Engineer: A methionine sits amid the mostly helical site on our target, an ABM domain-containing protein from Alphaproteobacteria.

The target sequence is MIVVIGSFRIPPSMVEVVRPVMGEMITASRREEGCIEYAYALDVIDEGLVRVCEKWRDRAALEAHFRTAHIAEWRAQVSALAVSERDLVAHETDEGFYL

The starting minibinder, 93 residues long, is SNEDDEYMLFVSDVIAVLIQNGKRKEAKELLKELDKADETGDPKKEVDEEKLRKLFPDAYEEAKEFMREHMAGVEDPYEVFKIFLKILKKVLQ

A model of the two together, with the target as the first chain:
């Protein structure tokens, strides 16, 4: 299983403009074969910080994700949305255990 | 010109701040003016900057500060403006 943890920034004054764009990306990603979880979350303290959490069945599923049209569309929009400080790391994991 | 292209991106930022603040009707009206400014190629005539500053003083000042981030690393402000304009039209449809 692959877990992606990270964050990126958007200007706090653009959250309402960026929100529907993020929603389209999330919705499309959740339909992909091998996508287990896909979420963006706004940090409750640090306005403009977006937390990213993804889970993929395997590395091949994550690699297929990078070849999708919705990824290409997202990448084409990042400068216009003033997205910055992208810091995402993929981790190869077991299934973990409940707490 | 680059100055005209940057001004159009700046007006787009004012629209984004208006959306953020729930001023959807005002954002739609300004979007119509900006769209015409793009068509005519004379954005300072179509969207008078002094009028914009007086109508929306808080959005104007916030957009001025935000514009520095929007322009960071940008080589073609018109290309960024066109992408952002398409997004704003979709949000305000």
């Amino acid at each position: 299983m692959i877990v992606v943890i990270g964050s990126f920034r958007i200007p706090p004054s653009m959250v309402e403009v960026v929100r529907p764009v993020m929603g389209e990306m999330i919705t499309a990603s959740r339909r992909e074969e091998g996508c287990i979880e896909y979420a963006y979350a706004l940090d409750v303290i640090d306005e403009g910080l977006v937390r990213v959490c993804e889970k993929w069945r395997d590395r091949a599923a994550l690699e297929a994700h990078f070849r999708t049209a919705h990824i290409a569309e997202w990448r084409a929009q990042v400068s216009a949305l003033a997205v910055s400080e992208r810091d995402l790391v993929a981790h190869e994991t077991d299934e973990g255990f409940y707490l | 010109s680059n100055e005209d292209d940057e001004y159009m991106l700046f007006v787009s930022d004012v629209i984004a701040v208006l959306i953020q603040n729930g001023k959807r009707k005002e954002a739609k009206e300004l979007l119509k003016e900006l769209d015409k400014a793009d068509e005519t190629g004379d954005p300072k005539k179509e969207v008078d900057e002094e009028k914009l500053r007086k109508l929306f003083p808080d959005a104007y000042e916030e957009a001025k500060e935000f514009m520095r981030e929007h322009m960071a690393g940008v080589e073609d402000p018109y290309e960024v403006f066109k992408i952002f304009l398409k997004i704003l039209k979709k949000v305000l449809q």

How do they meet?

Analyst: Binder helices 1, 4 and 5 cover that methionine, Met14, and a surface that includes the target's Ser13, Val17, Ala80 and Leu81. All structures and binding effects here are computed estimates, untested by experiment. Each mutant is compared with the template, the best design so far, and replaces it only by improving on it.

Engineer: Are the binder edits Ile19Ser and Glu69Gln tolerated without loss of affinity?

Analyst: No, predicted affinity falls sharply. Ile19, in helix 1, rests against the target's Val17, whereas serine finds no lasting contact, and binder Gln20 loses a backbone hydrogen bond. Position 69 only grazes the target either way, so the lost hydrophobic contact is the likelier cause.

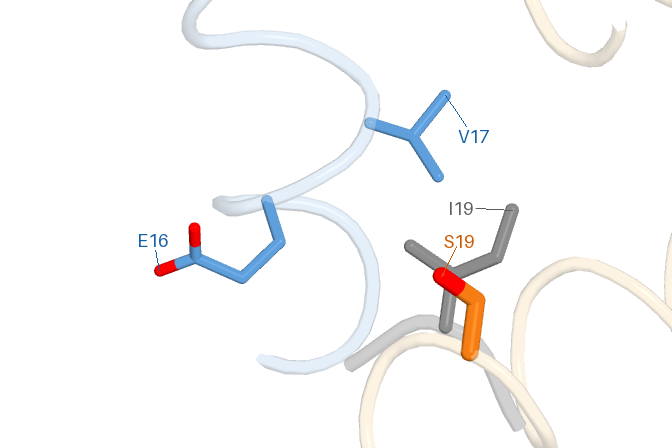
Ile19Ser near the target's Glu16 and Val17, with the old side chain gray, the new one orange and target residues blue. These views use one predicted model apiece and draw its polar contacts as dashes; the discussion ignores those that don't recur across predictions.

Engineer: Do Val80Thr and Phe84Leu give better affinity than the template has?

Analyst: Yes, predicted affinity is better, and this becomes the template. In helix 5, threonine keeps valine's contact with target Ala80, while leucine only brushes the target's Met14, Val17 and Ala80, where phenylalanine packed. Binder Glu62 gains a hydrogen bond to target Ser13. Less bulk may let the binder settle, but neither edit is isolated.

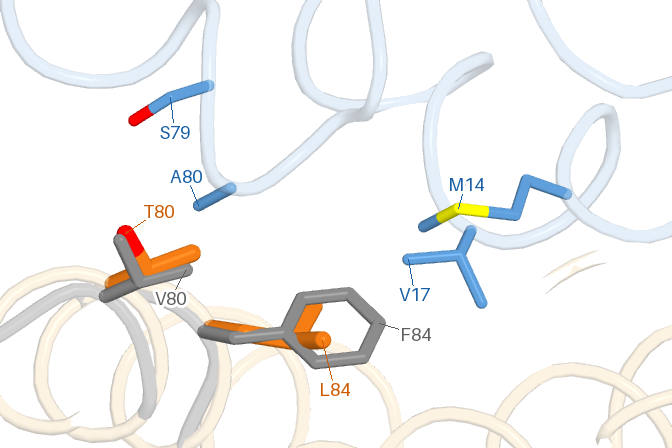
Phe84Leu and Val80Thr beside the target's Met14, Val17, Ser79 and Ala80.

Engineer: Would you expect His70Lys with Val74Ala to destabilise the complex?

Analyst: Yes, it is likely destabilised. His70, in helix 4, hydrogen-bonds to the target backbone at Ser79 and Ala80 and lies against Ala82. Flexible lysine keeps only the Ala80 bond, and alanine at loop position 74 gives up a faint touch on target Ser79.

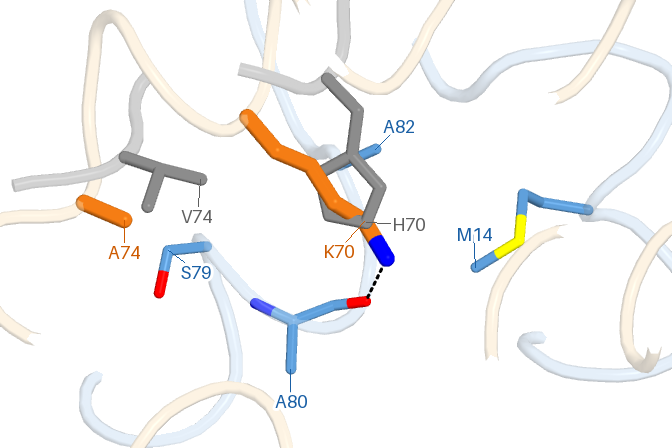
His70Lys and Val74Ala with the target's Met14, Ser79, Ala80 and Ala82.

Engineer: Does affinity hold up with Thr80Val and Leu84Arg?

Analyst: No, the model has it dropping. Valine still meets target Ala80, and arginine hydrogen-bonds to that residue's backbone, but binder Glu62 and His70 lose their bonds to target Ser13 and Ser79. A long, charged side chain may sit badly among leucine's nonpolar neighbours.

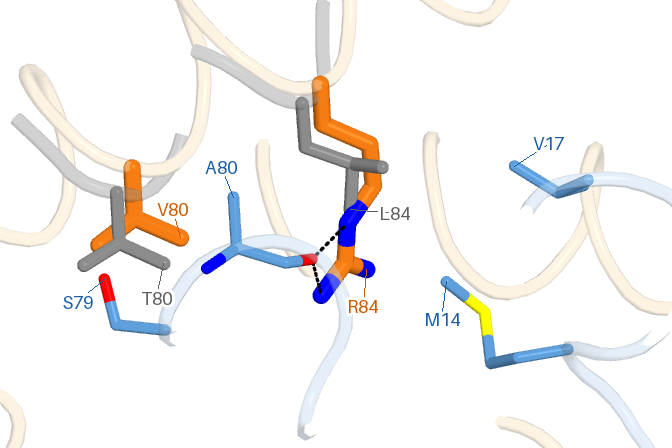
Leu84Arg and Thr80Val facing the target's Met14, Val17, Ser79 and Ala80.

Engineer: Does a mutant with His70Trp and Ile87Tyr bind better than the template?

Analyst: No, its predicted affinity is far poorer. Tryptophan lies against the target's Pro11 and Ala82 but drops both backbone bonds. Tyrosine, in helix 5, trades target Leu81 for Val21 and hydrogen-bonds to Gln77. Binder Lys86 gains a salt bridge to target Glu73, yet Ile19, Gln20 and Glu62 of the binder all lose contacts, as though the larger rings shift the fit.

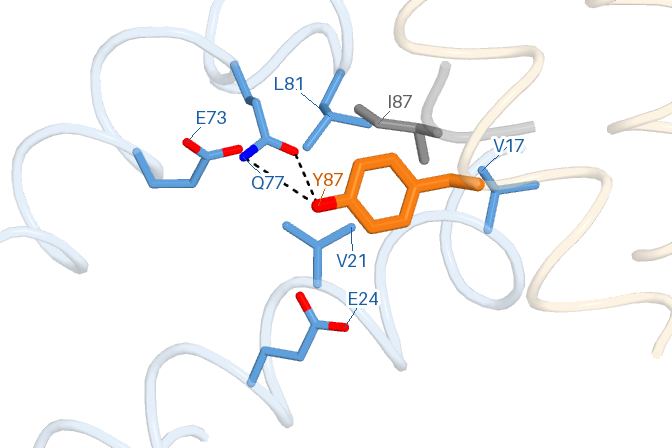
Ile87Tyr among the target's Val17, Val21, Glu24, Glu73, Gln77 and Leu81.

Engineer: Would Glu62His and Thr80Gln destabilise the complex?

Analyst: Yes, that is the prediction. Histidine, in helix 4, still touches target Ser13 but without the hydrogen bond. Glutamine bonds to target Ser79 and the Ala80 backbone, while binder His70 loses its Ser79 bond. The new bonds may merely replace old ones.

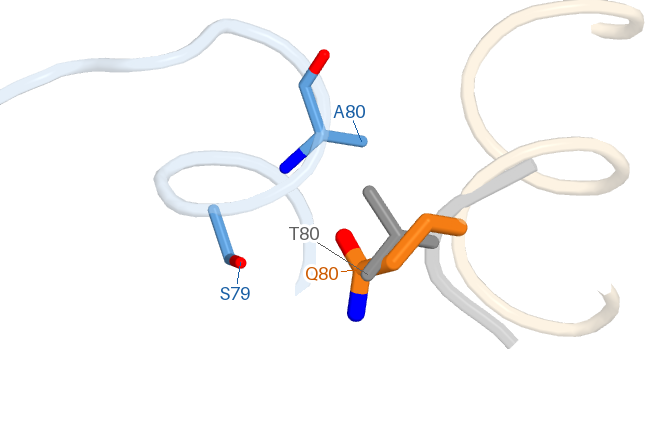
Thr80Gln next to the target's Ser79 and Ala80.

Engineer: Are Val17Leu and His70Met tolerated?

Analyst: No, affinity is lost in the model. Binder position 17 only skims target Ser13 with either side chain. Methionine cannot reproduce histidine's hydrogen bonds and makes just glancing contact with the target's Ser79 and Ala80, which suggests that this stretch of backbone prefers a polar partner.

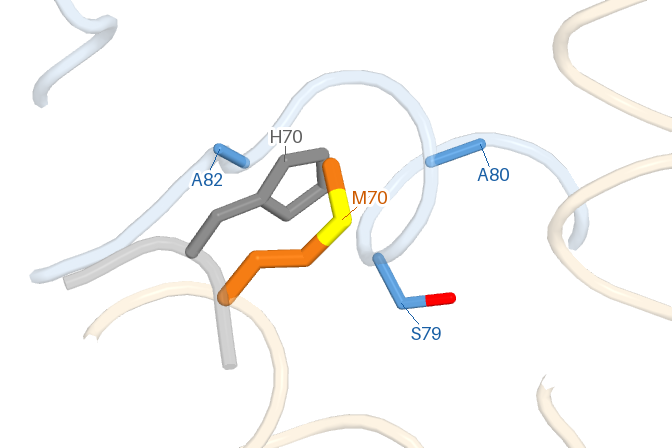
His70Met beside the target's Ser79, Ala80 and Ala82.

Engineer: Do Glu62Lys and Ile83Leu improve on the template's affinity?

Analyst: No, predicted affinity is about equal, so the template stays. Lysine gives up the hydrogen bond to target Ser13. Leucine, in helix 5, swaps packing against the target's Gln77 and Ala80 for light touches on Ala76, Ser79 and Ala80. These thinner contacts don't explain the even result, but the Ser13 bond appears dispensable here.

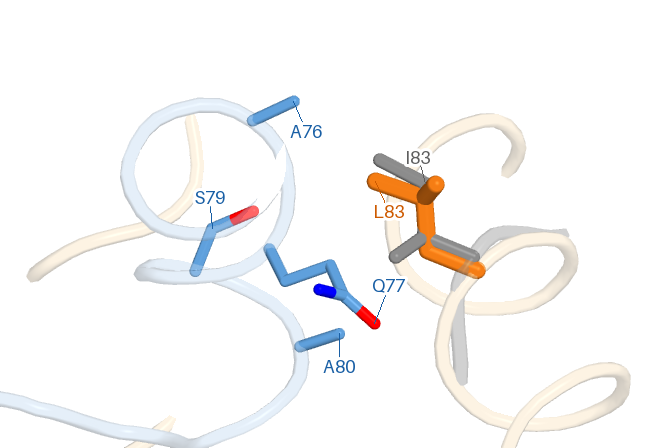
Ile83Leu near the target's Ala76, Gln77, Ser79 and Ala80.

Engineer: Would you expect Glu62Arg with Phe66Lys to make the complex less stable?

Analyst: Yes, likely much less stable. Arginine leaves target Ser13. Phe66, in helix 4, covers the target's Pro11 and Met14, but lysine keeps only Met14, and binder His70 loses its bond to target Ala80. A charge is probably a poor substitute for a ring on this nonpolar patch.

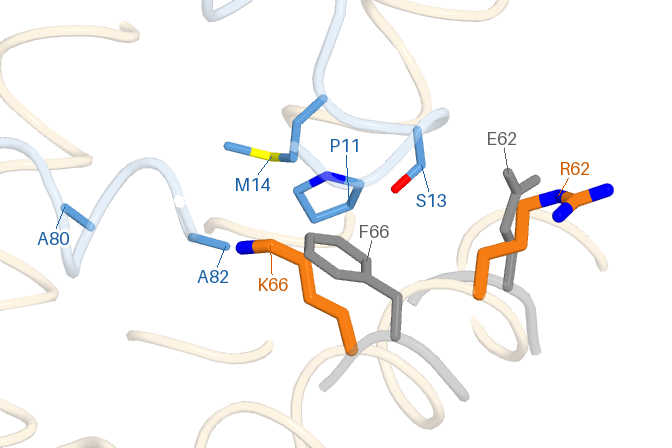
Phe66Lys and Glu62Arg with the target's Pro11, Ser13, Met14, Ala80 and Ala82.

Engineer: Can the binder take Glu62Ala and Leu84Gln without losing affinity?

Analyst: No, the predicted loss is large. Alanine no longer reaches target Ser13, and glutamine brushes the target's Met14 and Ala80 but misses Val17. As with arginine, a polar group at 84 may be costly in hydrophobic surroundings, though the two edits can't be separated.

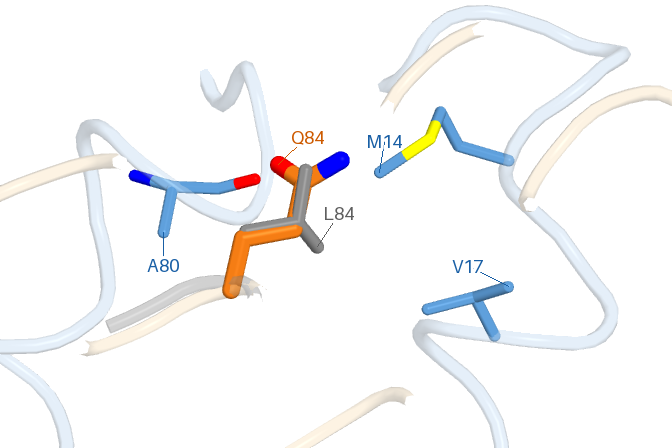
Leu84Gln facing the target's Met14, Val17 and Ala80.

Engineer: Do Ala16Gln and Ile87Val give better affinity?

Analyst: No, far poorer in the prediction. Valine keeps isoleucine's target partners, Gln77 and Leu81. Ala16, in helix 1, lightly touches the target's Ser13, Met14 and Val17, whereas glutamine presses on Met14. Binder Glu62 comes off target Ser13, and binder His70 off target Ala82, so the longer side chain may wedge the surfaces apart.

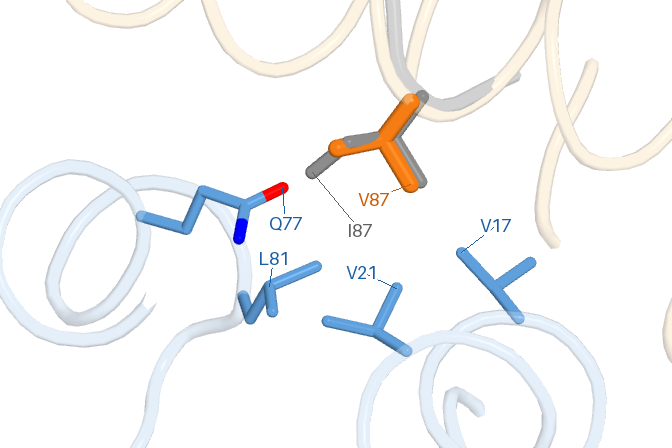
Ile87Val among the target's Val17, Val21, Gln77 and Leu81.

Engineer: Are Phe66Met and Ile87Phe likely to destabilise the complex?

Analyst: Yes, stability is expected to fall. Methionine retains the target's Pro11 and Met14, and phenylalanine adds Val21 to Gln77 and Leu81, but binder Ile19 loses target Val17. The ring at 87 may crowd its neighbours, or methionine may cover its patch less well.

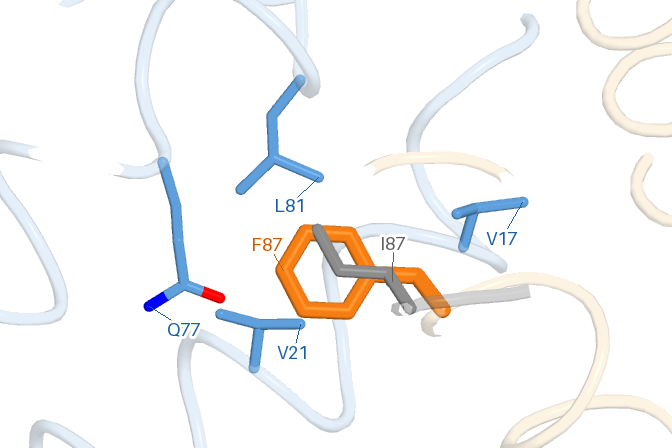
Ile87Phe against the target's Val17, Val21, Gln77 and Leu81.

Engineer: Is affinity preserved with Gln20Ala and Phe66Trp?

Analyst: No, computed affinity drops steeply. Gln20, in helix 1, hydrogen-bonds to the target backbone at Val15 and Glu16, which alanine's side chain cannot do. Tryptophan adds target Ala82 to Pro11 and Met14, but binder Ile19 and Glu62 both lose their partners. Missing bonds and extra bulk could each contribute.

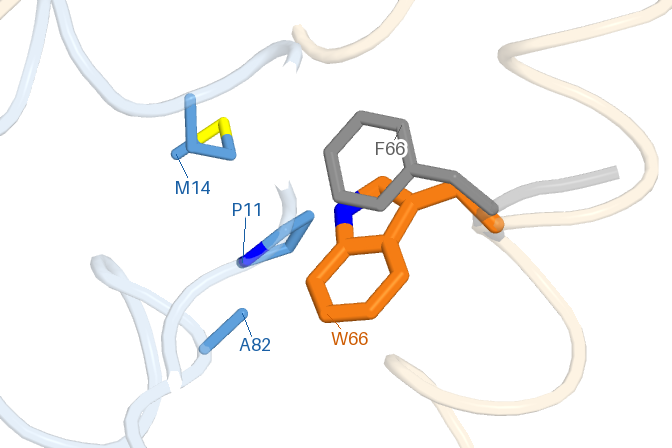
Phe66Trp beside the target's Pro11, Met14 and Ala82.

Engineer: Does the mutant with Ile19Leu and Glu62Asp beat the template on affinity?

Analyst: No, it is predicted to bind more weakly. Leucine keeps target Val17 and adds Glu16. Aspartate has glutamate's charge but is one carbon shorter and loses target Ser13. Since lysine at 62 also lacks the hydrogen bond, that loss alone may not explain the result.

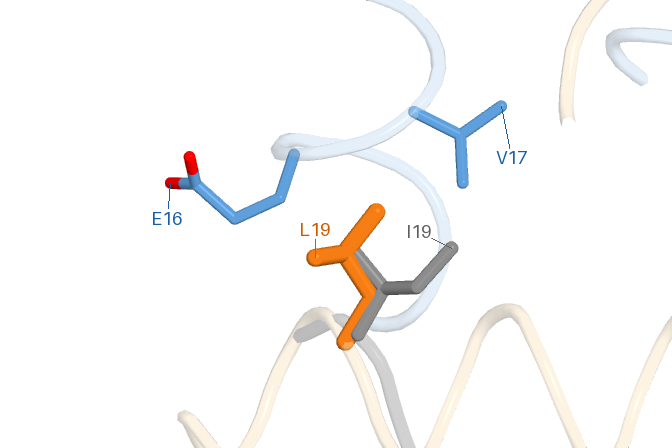
Ile19Leu next to the target's Glu16 and Val17.

Engineer: Would you expect Lys44Tyr and Thr80Asp to destabilise the complex?

Analyst: No, it is likely stabilised, and this becomes the template. Loop position 44 makes no stable contact with the target before or after. Aspartate keeps target Ala80 and adds packing and a hydrogen bond with Ser79. Binder Leu84 closes onto target Met14, while binder Ile87 leaves target Gln77. Unlike glutamine, the shorter aspartate leaves binder His70 bonded to Ser79, which may be its advantage, though tyrosine could help indirectly.

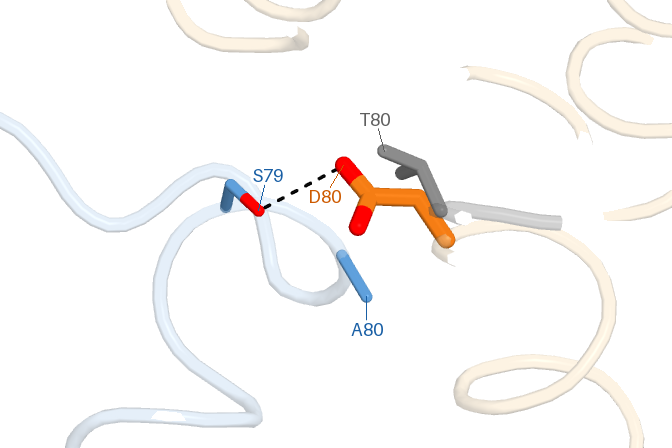
Thr80Asp beside the target's Ser79 and Ala80.

Engineer: Are Glu62Thr and Ile87Phe tolerated in this template?

Analyst: No, predicted affinity falls a long way. Threonine loses target Ser13, and phenylalanine adds the target's Gln77 and Ala80 to Val21 and Leu81. The binder also adopts a different pose, so those extra contacts may reflect displacement rather than a closer fit.

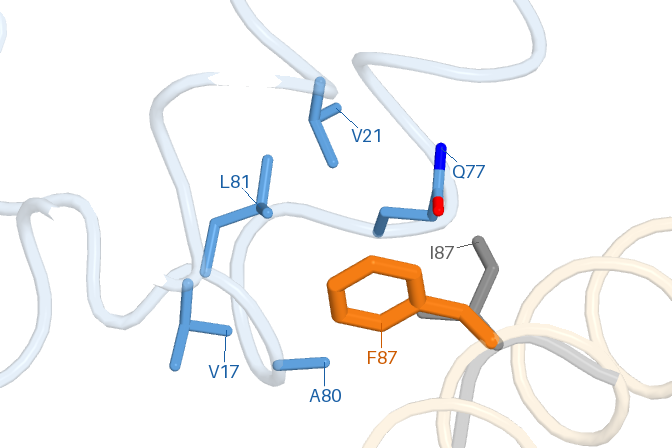
Ile87Phe with the target's Val17, Val21, Gln77, Ala80 and Leu81, with the old binder superimposed on the new pose.

Engineer: Which design is best overall?

Analyst: The one carrying Lys44Tyr, Val80Asp and Phe84Leu. It is predicted to bind far better than the start, with a confidently modelled interface.

Its sequence is SNEDDEYMLFVSDVIAVLIQNGKRKEAKELLKELDKADETGDPYKEVDEEKLRKLFPDAYEEAKEFMREHMAGVEDPYEDFKILLKILKKVLQ

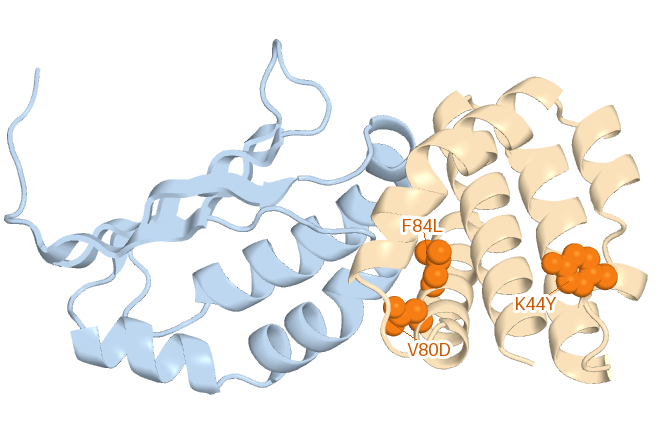
The final complex, with the target pale blue, the binder pale orange and side chains that differ from the start as orange spheres.

Engineer: What does this target want from a binder?

Analyst: Paired edits leave each position's share uncertain, but the predictions favor a snug hydrophobic centre. That means the binder's small Ala16 and its Ile19 at target Val17, Phe66 over Pro11 and Met14, Leu84 on Met14, and Ile87 against Val21 and Leu81.

Around it they favor polar side chains of suitable reach: the binder's Gln20 for the target backbone at Val15 and Glu16, His70 for the backbone at Ser79 and Ala80, and Asp80 for Ser79. Binder Glu62 suits target Ser13, although lysine there with leucine at 83 does about as well. Binder Lys90 forms a salt bridge with target Glu24, but no mutant probes it.

The predictions argue against polar or charged residues at binder positions 19, 66 and 84, short side chains at 20 and 62, replacing His70, and extra bulk at 16, 66 or 87, where added contacts come with losses elsewhere.